The target is a polymorphic toxin type 30 domain-containing protein from Actinomycetes.

Target sequence: MRALKPDPNGGAQKGIEYKRKDPETGNTVRLRVHDKDGTAPEGSNAANGDVYRISIGGRYQDEAGNLYHRQVHNPNSPNYNAAAANRTHIPWPSQHPLPY

Starting nanobody, numbered sequentially along the chain: EVQLQASGGGLVQAGGSLRLSCAASGRTFSVFSMAWFRQAPGKEREFVTAINIIGQVLSYTDSVKGRFTISRDNAKNTVYLEMNSLKPEDTAVYYCATSVKVFPRNPRDEEEYDYWGQGTQVTVSS

The predicted pose of the binder on its target:
């Protein structure tokens, strides 16, 4: 588990990453937790508070387990999907202490 | 497929301690939380405790709070249950289980867990 760097452009300032590698596929499984991101779209989960994100082989997962392209959050990509990008930033449940 | 091996059970006198282990093997890359359940003779299986991959304890059932401690070793894909101040009422088969969710919606519900171990017997004598 490692600390994420503060974003110099006003995004998330605190966070942690946990990762492991699937030895069969070579895919990296990542869990990232970070504080609110001041650069995130207004009204989004990431703009409103602490969130966590799961990626498997670079693809992002929503709470229901659906996987989305690694560029799902990038407005300059043909794979951009604002609703899916928001769903893959899952609000941290408030009853659990933050890991930072 | 995920395989779970629970171990560390045995016979102990009331007031004693035991440490249970549950080692996960197989396709463990998507195991994001693990839980202990127990089943006493003639009773339904009940939730004991659960922990997620980042080390957060999701819940303890009330009857074990302050006496049982769950922990995990991510390098070994293993969770532990340290049981102190054991009572005869703790006598049960202890099962471990896994979930693909970091925060299962209802962590006390058996339906949240995808794979289950065979269990290990704990017997607490008077």
């Amino acid at each position: 588990m490692r600390a994420l760097k503060p974003d110099p452009n006003g995004g998330a300032q605190k966070g942690i990453e946990y990762k492991r590698k699937d030895p069969e596929t070579g895919n990296t499984v990542r869990l990232r937790v970070h504080d609110k991101d001041g650069t995130a779209p207004e009204g989004s989960n990431a703009a409103n508070g602490d969130v966590y994100r799961i990626s498997i082989g670079g693809r992002y997962q929503d709470e229901a387990g659906n996987l989305y392209h690694r560029q799902v959050h990038n407005p300059n990509s043909p794979n951009y999907n604002a609703a899916a990008a928001n769903r893959t930033h899952i609000p941290w449940p408030s009853q659990h202490p933050l890991p930072y | 497929e995920v395989q779970l091996q629970a171990s560390g059970g045995g016979l102990v006198q009331a007031g004693g301690s035991l440490r249970l282990s549950c080692a996960a093997s197989g396709r463990t890359f998507s195991v994001f939380s693990m839980a202990w359940f127990r089943q006493a003779p003639g009773k339904e299986r009940e939730f004991v405790t659960a922990i997620n991959i980042i080390g957060q304890v999701l819940s303890y059932t009330d009857s074990v709070k302050g006496r049982f401690t769950i922990s995990r070793d991510n390098a070994k894909n293993t969770v532990y249950l340290e049981m102190n101040s054991l009572k005869p009422e703790d006598t049960a088969v202890y099962y471990c289980a896994t979930s693909v969710k970091v925060f299962p919606r209802n962590p006390r519900d058996e339906e949240e867990y995808d794979y289950w171990g065979q269990g290990t017997q704990v017997t607490v004598s008077s």

All structures and binding effects described here are computed predictions, not measurements.

Trial 1 makes Phe29Tyr in CDR1 of the starting nanobody, the initial template. Phe29 rests against the target's Asp22 and Val29. The mutation is predicted to be harmless, and the template stays. Tyrosine keeps the same partners, so its hydroxyl seems to fit without adding anything.

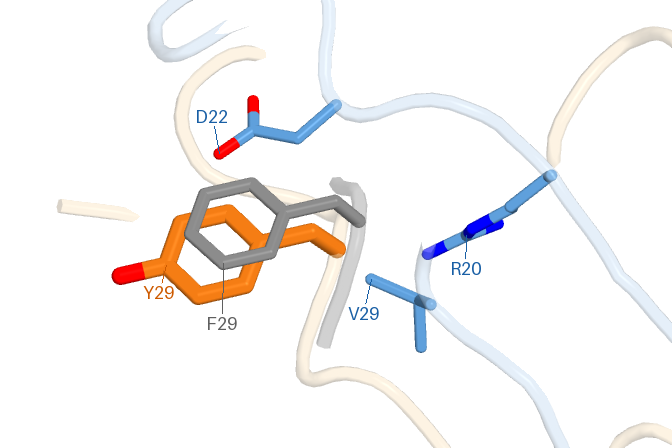
Phe29Tyr beside target Arg20, Asp22 and Val29, with the old side chain gray, the new one orange and target residues blue. Dashes in these pictures mark polar contacts in a single prediction; the text counts only contacts that most of the models share.

Trial 2, Gln56Arg, changes a CDR2 residue that lies against target Trp92 and hydrogen-bonds to the backbone of Pro97. Predicted binding is about the same, so Gln56 remains. Arginine loses the Trp92 contact but keeps the hydrogen bond, which either side chain can probably donate.

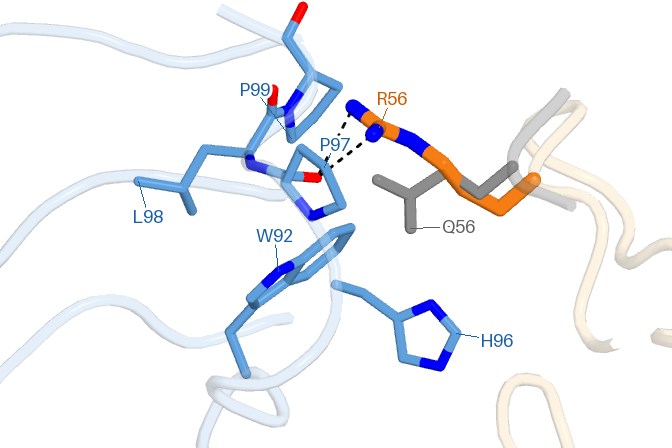
Gln56Arg with target Trp92, His96, Pro97, Leu98 and Pro99.

Trial 3 is Phe103Lys in CDR3, where the ring sits among the target's Tyr52, Trp92, Pro93 and His96. The modelled interface deteriorates, and the mutation is dropped. The nanobody shifts, and Lys103 ends up against target Glu63, bonding backbone to backbone. Binder Ile54 picks up Tyr52, Pro93 and His96, while Ile53 and Gln56 lose their contacts. A charged amine probably suits this cluster of rings poorly.

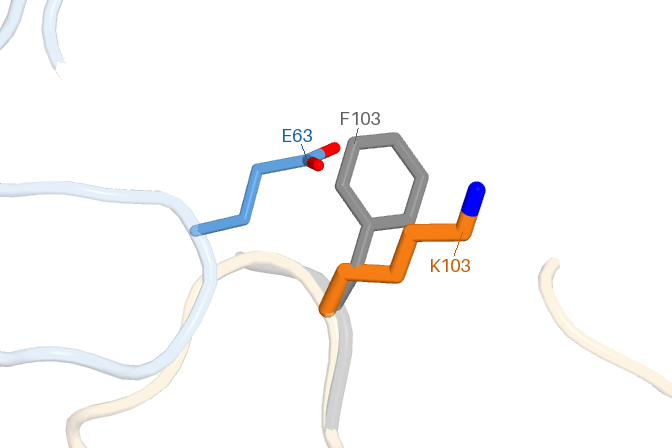
Phe103Lys near target Glu63, with the old binder laid onto the new pose.

In trial 4, Arg105Thr replaces a CDR3 residue with no stable partner on the target. The modelled interface is no better or worse, and the template is kept. Threonine finds no partner either, which may explain the indifference, although framework Asn74 loses touch with target Tyr18.

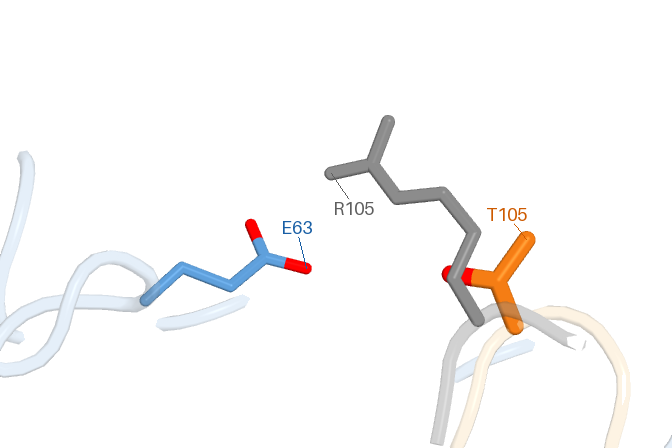
Arg105Thr with target Glu63.

Trial 5, Arg27Glu, reverses a CDR1 charge that only grazes target Glu24. This is predicted to be harmless but is not adopted. Glutamate grazes the same residue, and binder Ile54 gains contact with target Tyr18. The two charges are probably too loosely associated for their signs to matter.

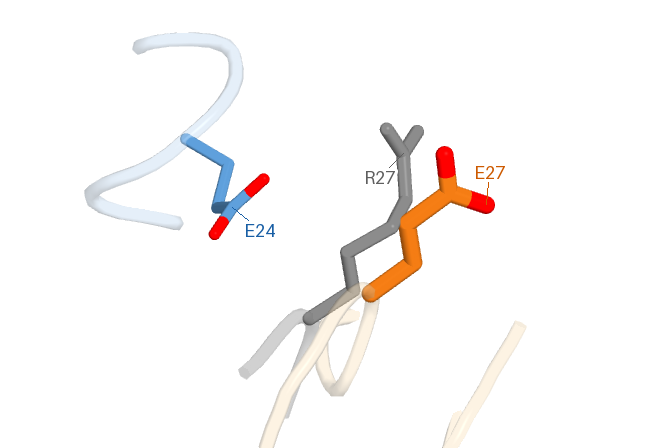
Arg27Glu with target Glu24.

Trial 6 makes Ile53Lys in CDR2, where isoleucine leans on target Tyr18. The variant is a much poorer predicted binder and is discarded. It cannot be placed reliably on the target, so its contacts are unknown. Plausibly, lysine gives up a hydrophobic fit and brings a positive charge close to target Arg20.

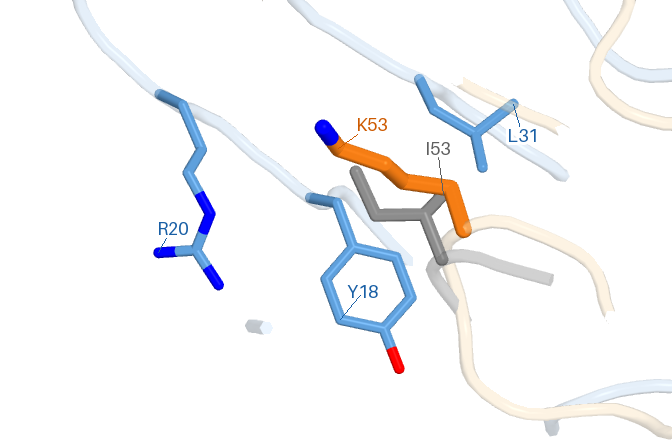
Ile53Lys with target Tyr18, Arg20 and Leu31.

Trial 7 is Leu58Ser, at a CDR2 position that just brushes target His96. The modelled interface improves greatly, and this design becomes the template. Serine makes no lasting contact itself, and the changes lie elsewhere. Binder Thr28 and Asn52 gain hydrogen bonds to target Asp22 and His96, respectively, and Phe29 reaches target Thr25. Binder Phe32 leaves target Val29, and binder Ile54 leaves Leu31 and Trp92. A smaller, polar residue may let the loops settle differently, but the local contacts do not explain so large a gain.

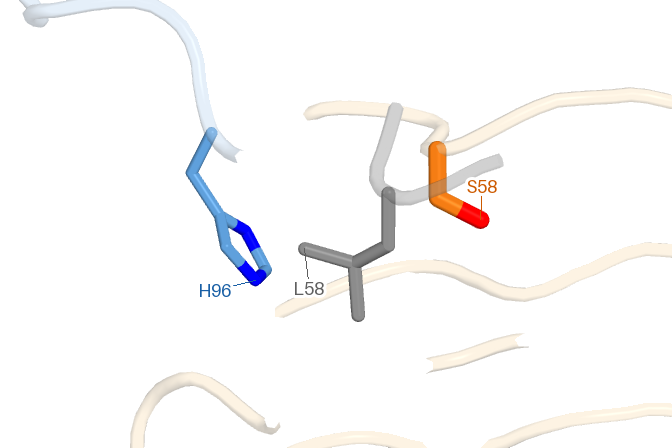
Leu58Ser with target His96.

Trial 8 adds Phe103Gln to the Ser58 template, in which Phe103 touches the target's Leu31, Tyr52, Trp92, Pro93 and His96. The result is a better predicted binder and takes over as the template. Glutamine holds on to Trp92, Pro93 and His96 only. In CDR1, Ser30 now hydrogen-bonds to target Gln61, the Phe29 backbone bonds to Asp22, and Phe32 regains target Val29. Some CDR2 contacts go, including the bond from Asn52 to His96. A slimmer, neutral side chain may lie against the rings while letting CDR1 seat more closely.

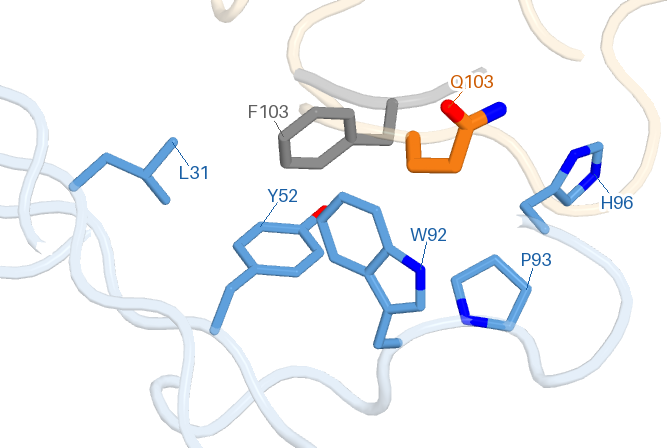
Phe103Gln with target Leu31, Tyr52, Trp92, Pro93 and His96.

Trial 9 tests Phe29Glu. In this template, Phe29 lies against the target's Thr25, Asn27 and Ile56, and its backbone bonds to Asp22. Predicted binding hardly changes, and Phe29 stays. Glutamate touches the same residues, trading the Asp22 backbone bond for hydrogen bonds to Thr25 and Asn27, while framework Asn77 meets target Pro23. Polar bonds apparently can stand in for the ring's packing.

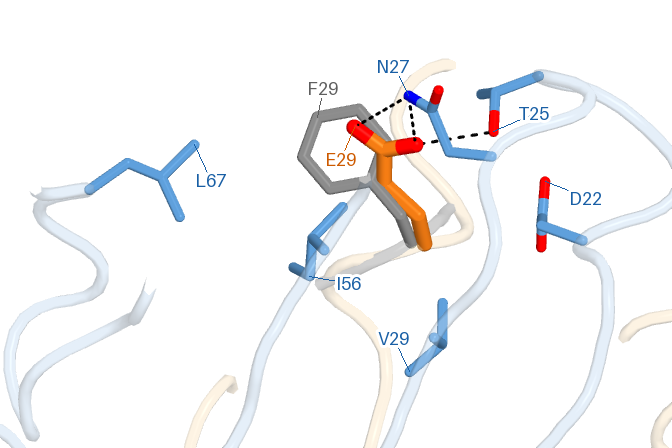
Phe29Glu with target Asp22, Thr25, Asn27, Val29, Ile56 and Leu67.

Trial 10 is Arg105Lys. Arg105 now rests on target Pro93 and makes backbone hydrogen bonds with Gln95 and His96. The swap is predicted to be harmless and leaves the template unchanged. Lysine preserves these contacts and also lies along Gln95, suggesting that arginine's guanidinium group is dispensable.

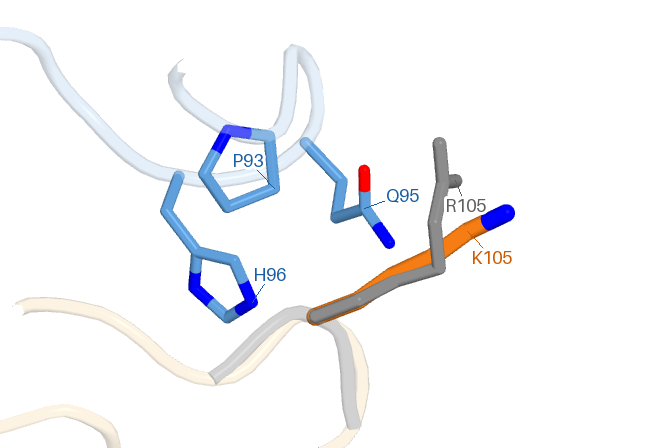
Arg105Lys with target Pro93, Gln95 and His96.

Trial 11, Val100Phe, enlarges a CDR3 residue that touches target Ala64 and Gly65 and has a backbone bond to Gln61. The modelled interface holds level, so valine is retained. The ring covers the same residues without the Gln61 bond, while binder Arg27 gains hydrogen bonds to Gln61 and the Gly65 backbone. The gains and loss may cancel.

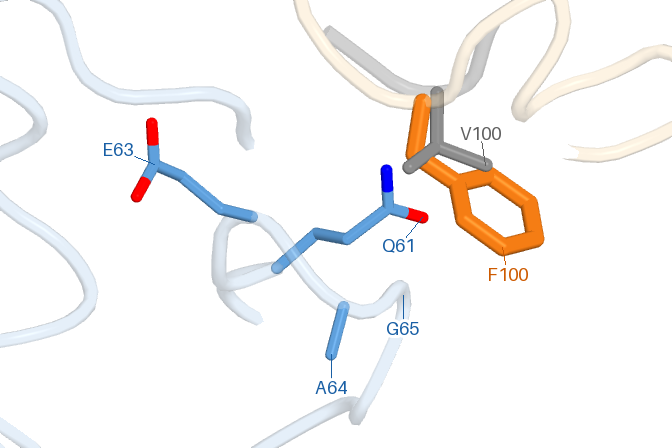
Val100Phe with target Gln61, Glu63, Ala64 and Gly65.

Trial 12 makes Gln103Lys, replacing the glutamine that sits against target Trp92, Pro93 and His96. The mutation is predicted to be very harmful and is rejected. The pose moves, leaving lysine only faintly in contact with target Glu63. Binder Phe32 gains target Ile56 and Gln61, but Thr28 loses Asp22 and Glu24. Since neutral glutamine suits this site, lysine's charge is a likelier problem than polarity itself.

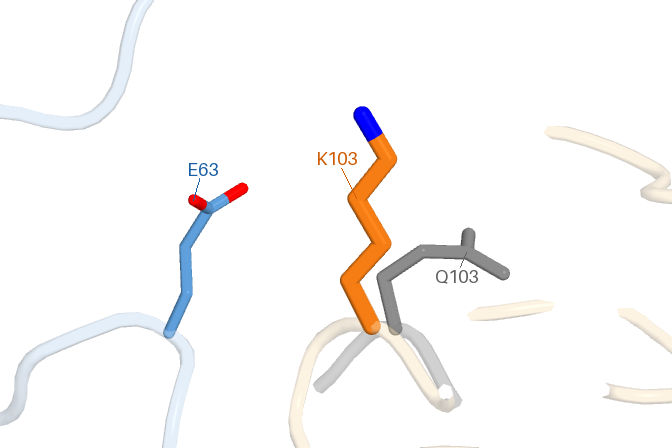
Gln103Lys near target Glu63, with the old binder laid onto the new pose.

In trial 13, Ser30Gly removes the CDR1 side chain at a position that hydrogen-bonds to target Gln61. This gives a poorer predicted binder, and serine stays. Glycine has no stable contact, and neighboring Phe29 loses target Asn27. The missing bond is the likely cost, perhaps along with a more flexible loop.

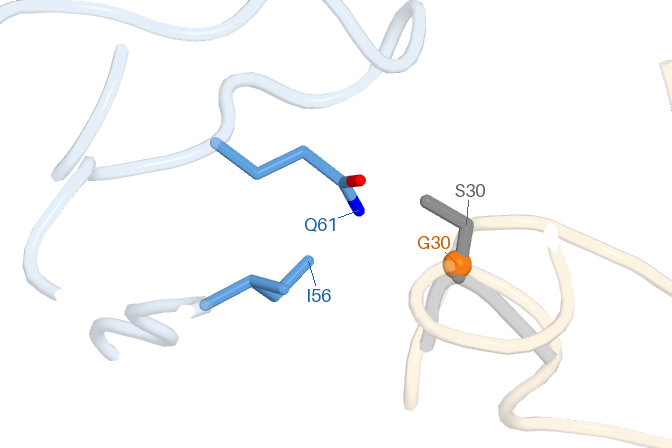
Ser30Gly with target Ile56 and Gln61.

Trial 14 is Lys101Ser in CDR3, where lysine only skims target Tyr52 and Glu63. The modelled interface deteriorates, so the template stands. Serine skims the same residues, but binder Gly26 loses its backbone bond to target Glu24 and Val100 leaves Gly65. The direct contacts do not explain the decline; lysine may attract Glu63 at a distance or support the loop's shape.

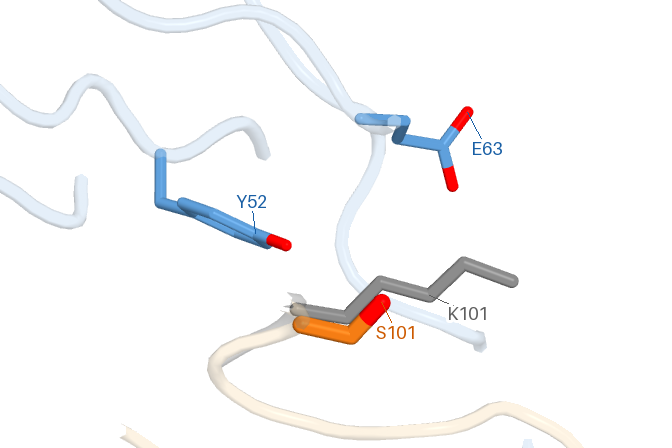
Lys101Ser with target Tyr52 and Glu63.

Trial 15 applies Phe29Tyr to the current template, where Phe29 touches target Thr25, Asn27 and Ile56 and bonds through its backbone to Asp22. It is predicted to be harmless and is not carried forward. Tyrosine reproduces every contact, so the hydroxyl again seems to make no difference.

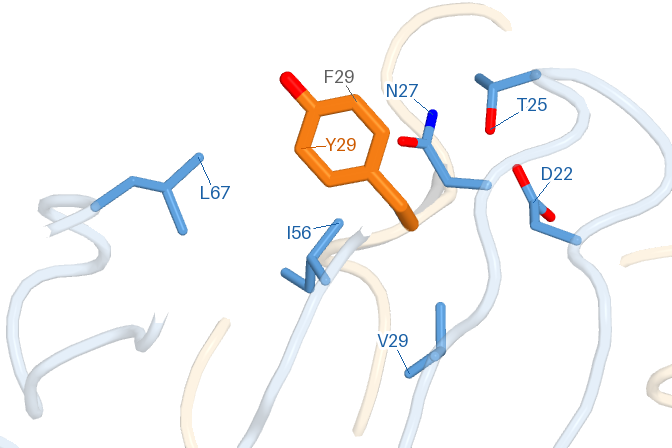
Phe29Tyr with target Asp22, Thr25, Asn27, Val29, Ile56 and Leu67.

Trial 16, Phe29Asn, puts a small amide in place of that same ring against target Thr25, Asn27 and Ile56. The variant is a comparable predicted binder, and the template remains. Asparagine keeps the Asp22 backbone bond, still touches Ile56 and hydrogen-bonds to Thr25 and Asn27. As with glutamate, polar bonds seem to make up for the ring.

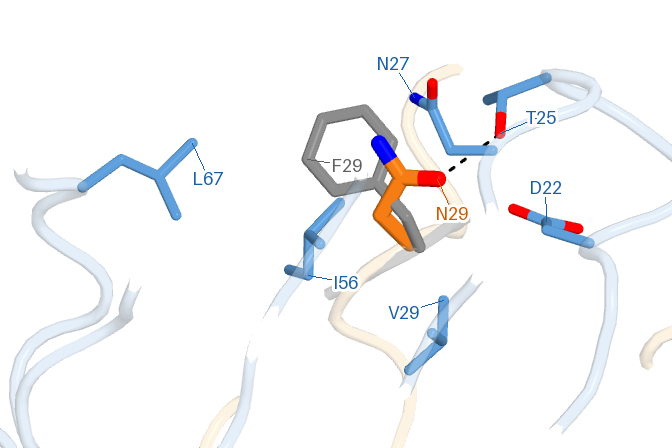
Phe29Asn with target Asp22, Thr25, Asn27, Val29, Ile56 and Leu67.

Trial 17 makes Thr28Asn in CDR1, where threonine hydrogen-bonds to target Asp22 and rests against Glu24. The mutation is predicted to be harmful and is left out. Asparagine only brushes the target's Arg20, Asp22 and Glu24, and binder Phe29 loses its hold on Asp22, Thr25 and Asn27. Threonine's short, branched side chain probably places its hydroxyl where it can anchor this stretch of the loop.

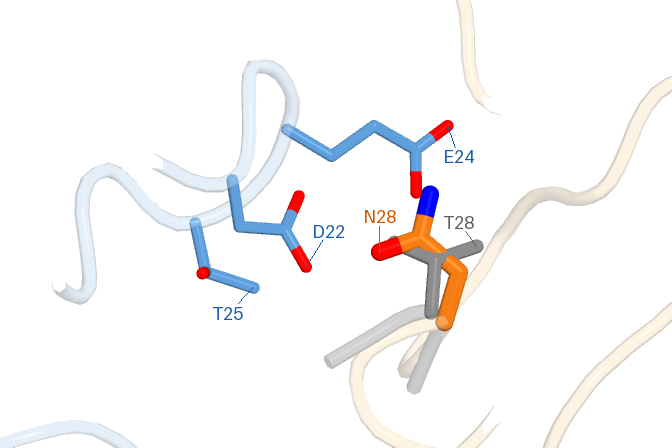
Thr28Asn with target Asp22, Glu24 and Thr25.

The best design overall comes from trial 8 and carries Leu58Ser+Phe103Gln. It is a much better predicted binder than the start, with a confidently modelled interface.

Final sequence: EVQLQASGGGLVQAGGSLRLSCAASGRTFSVFSMAWFRQAPGKEREFVTAINIIGQVSSYTDSVKGRFTISRDNAKNTVYLEMNSLKPEDTAVYYCATSVKVQPRNPRDEEEYDYWGQGTQVTVSS

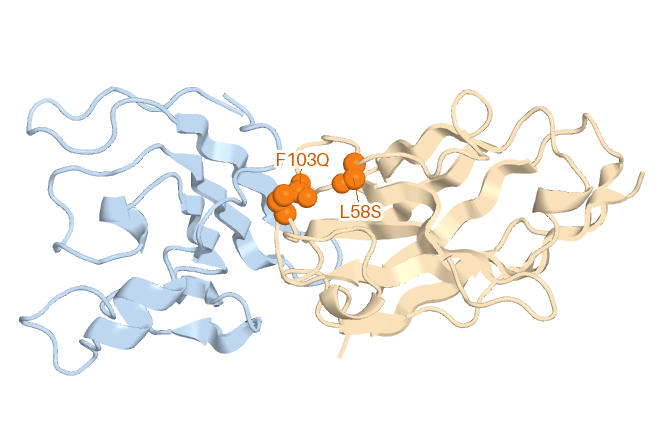
The final complex, with the target pale blue, the binder pale orange and side chains that differ from the start as orange spheres.

Against this target, the predictions favor small hydroxyl side chains in CDR1, with Thr28 bonding to target Asp22 and Ser30 to Gln61. Between them, position 29 accepts aromatic, amide or acidic residues. In CDR2, they favor hydrophobic Ile53 against target Tyr18 and Arg20, a hydrogen-bond donor at 56 for the Pro97 backbone, and serine over leucine at 58, whose benefit appears indirect.

In CDR3, the preference is for a neutral residue at 103 against target Trp92, Pro93 and His96, with glutamine ahead of phenylalanine, and for keeping Lys101. Binder positions 100 and 105 tolerate the substitutions tried. Other contacts are modelled but untested by mutation: binder Phe32, Ile54 and Val102 cover hydrophobic target residues, and framework Asn74 and Asn77 hydrogen-bond around target Arg20. The predictions argue most strongly against lysine at binder positions 53 and 103, and also against asparagine at 28, glycine at 30 and serine at 101.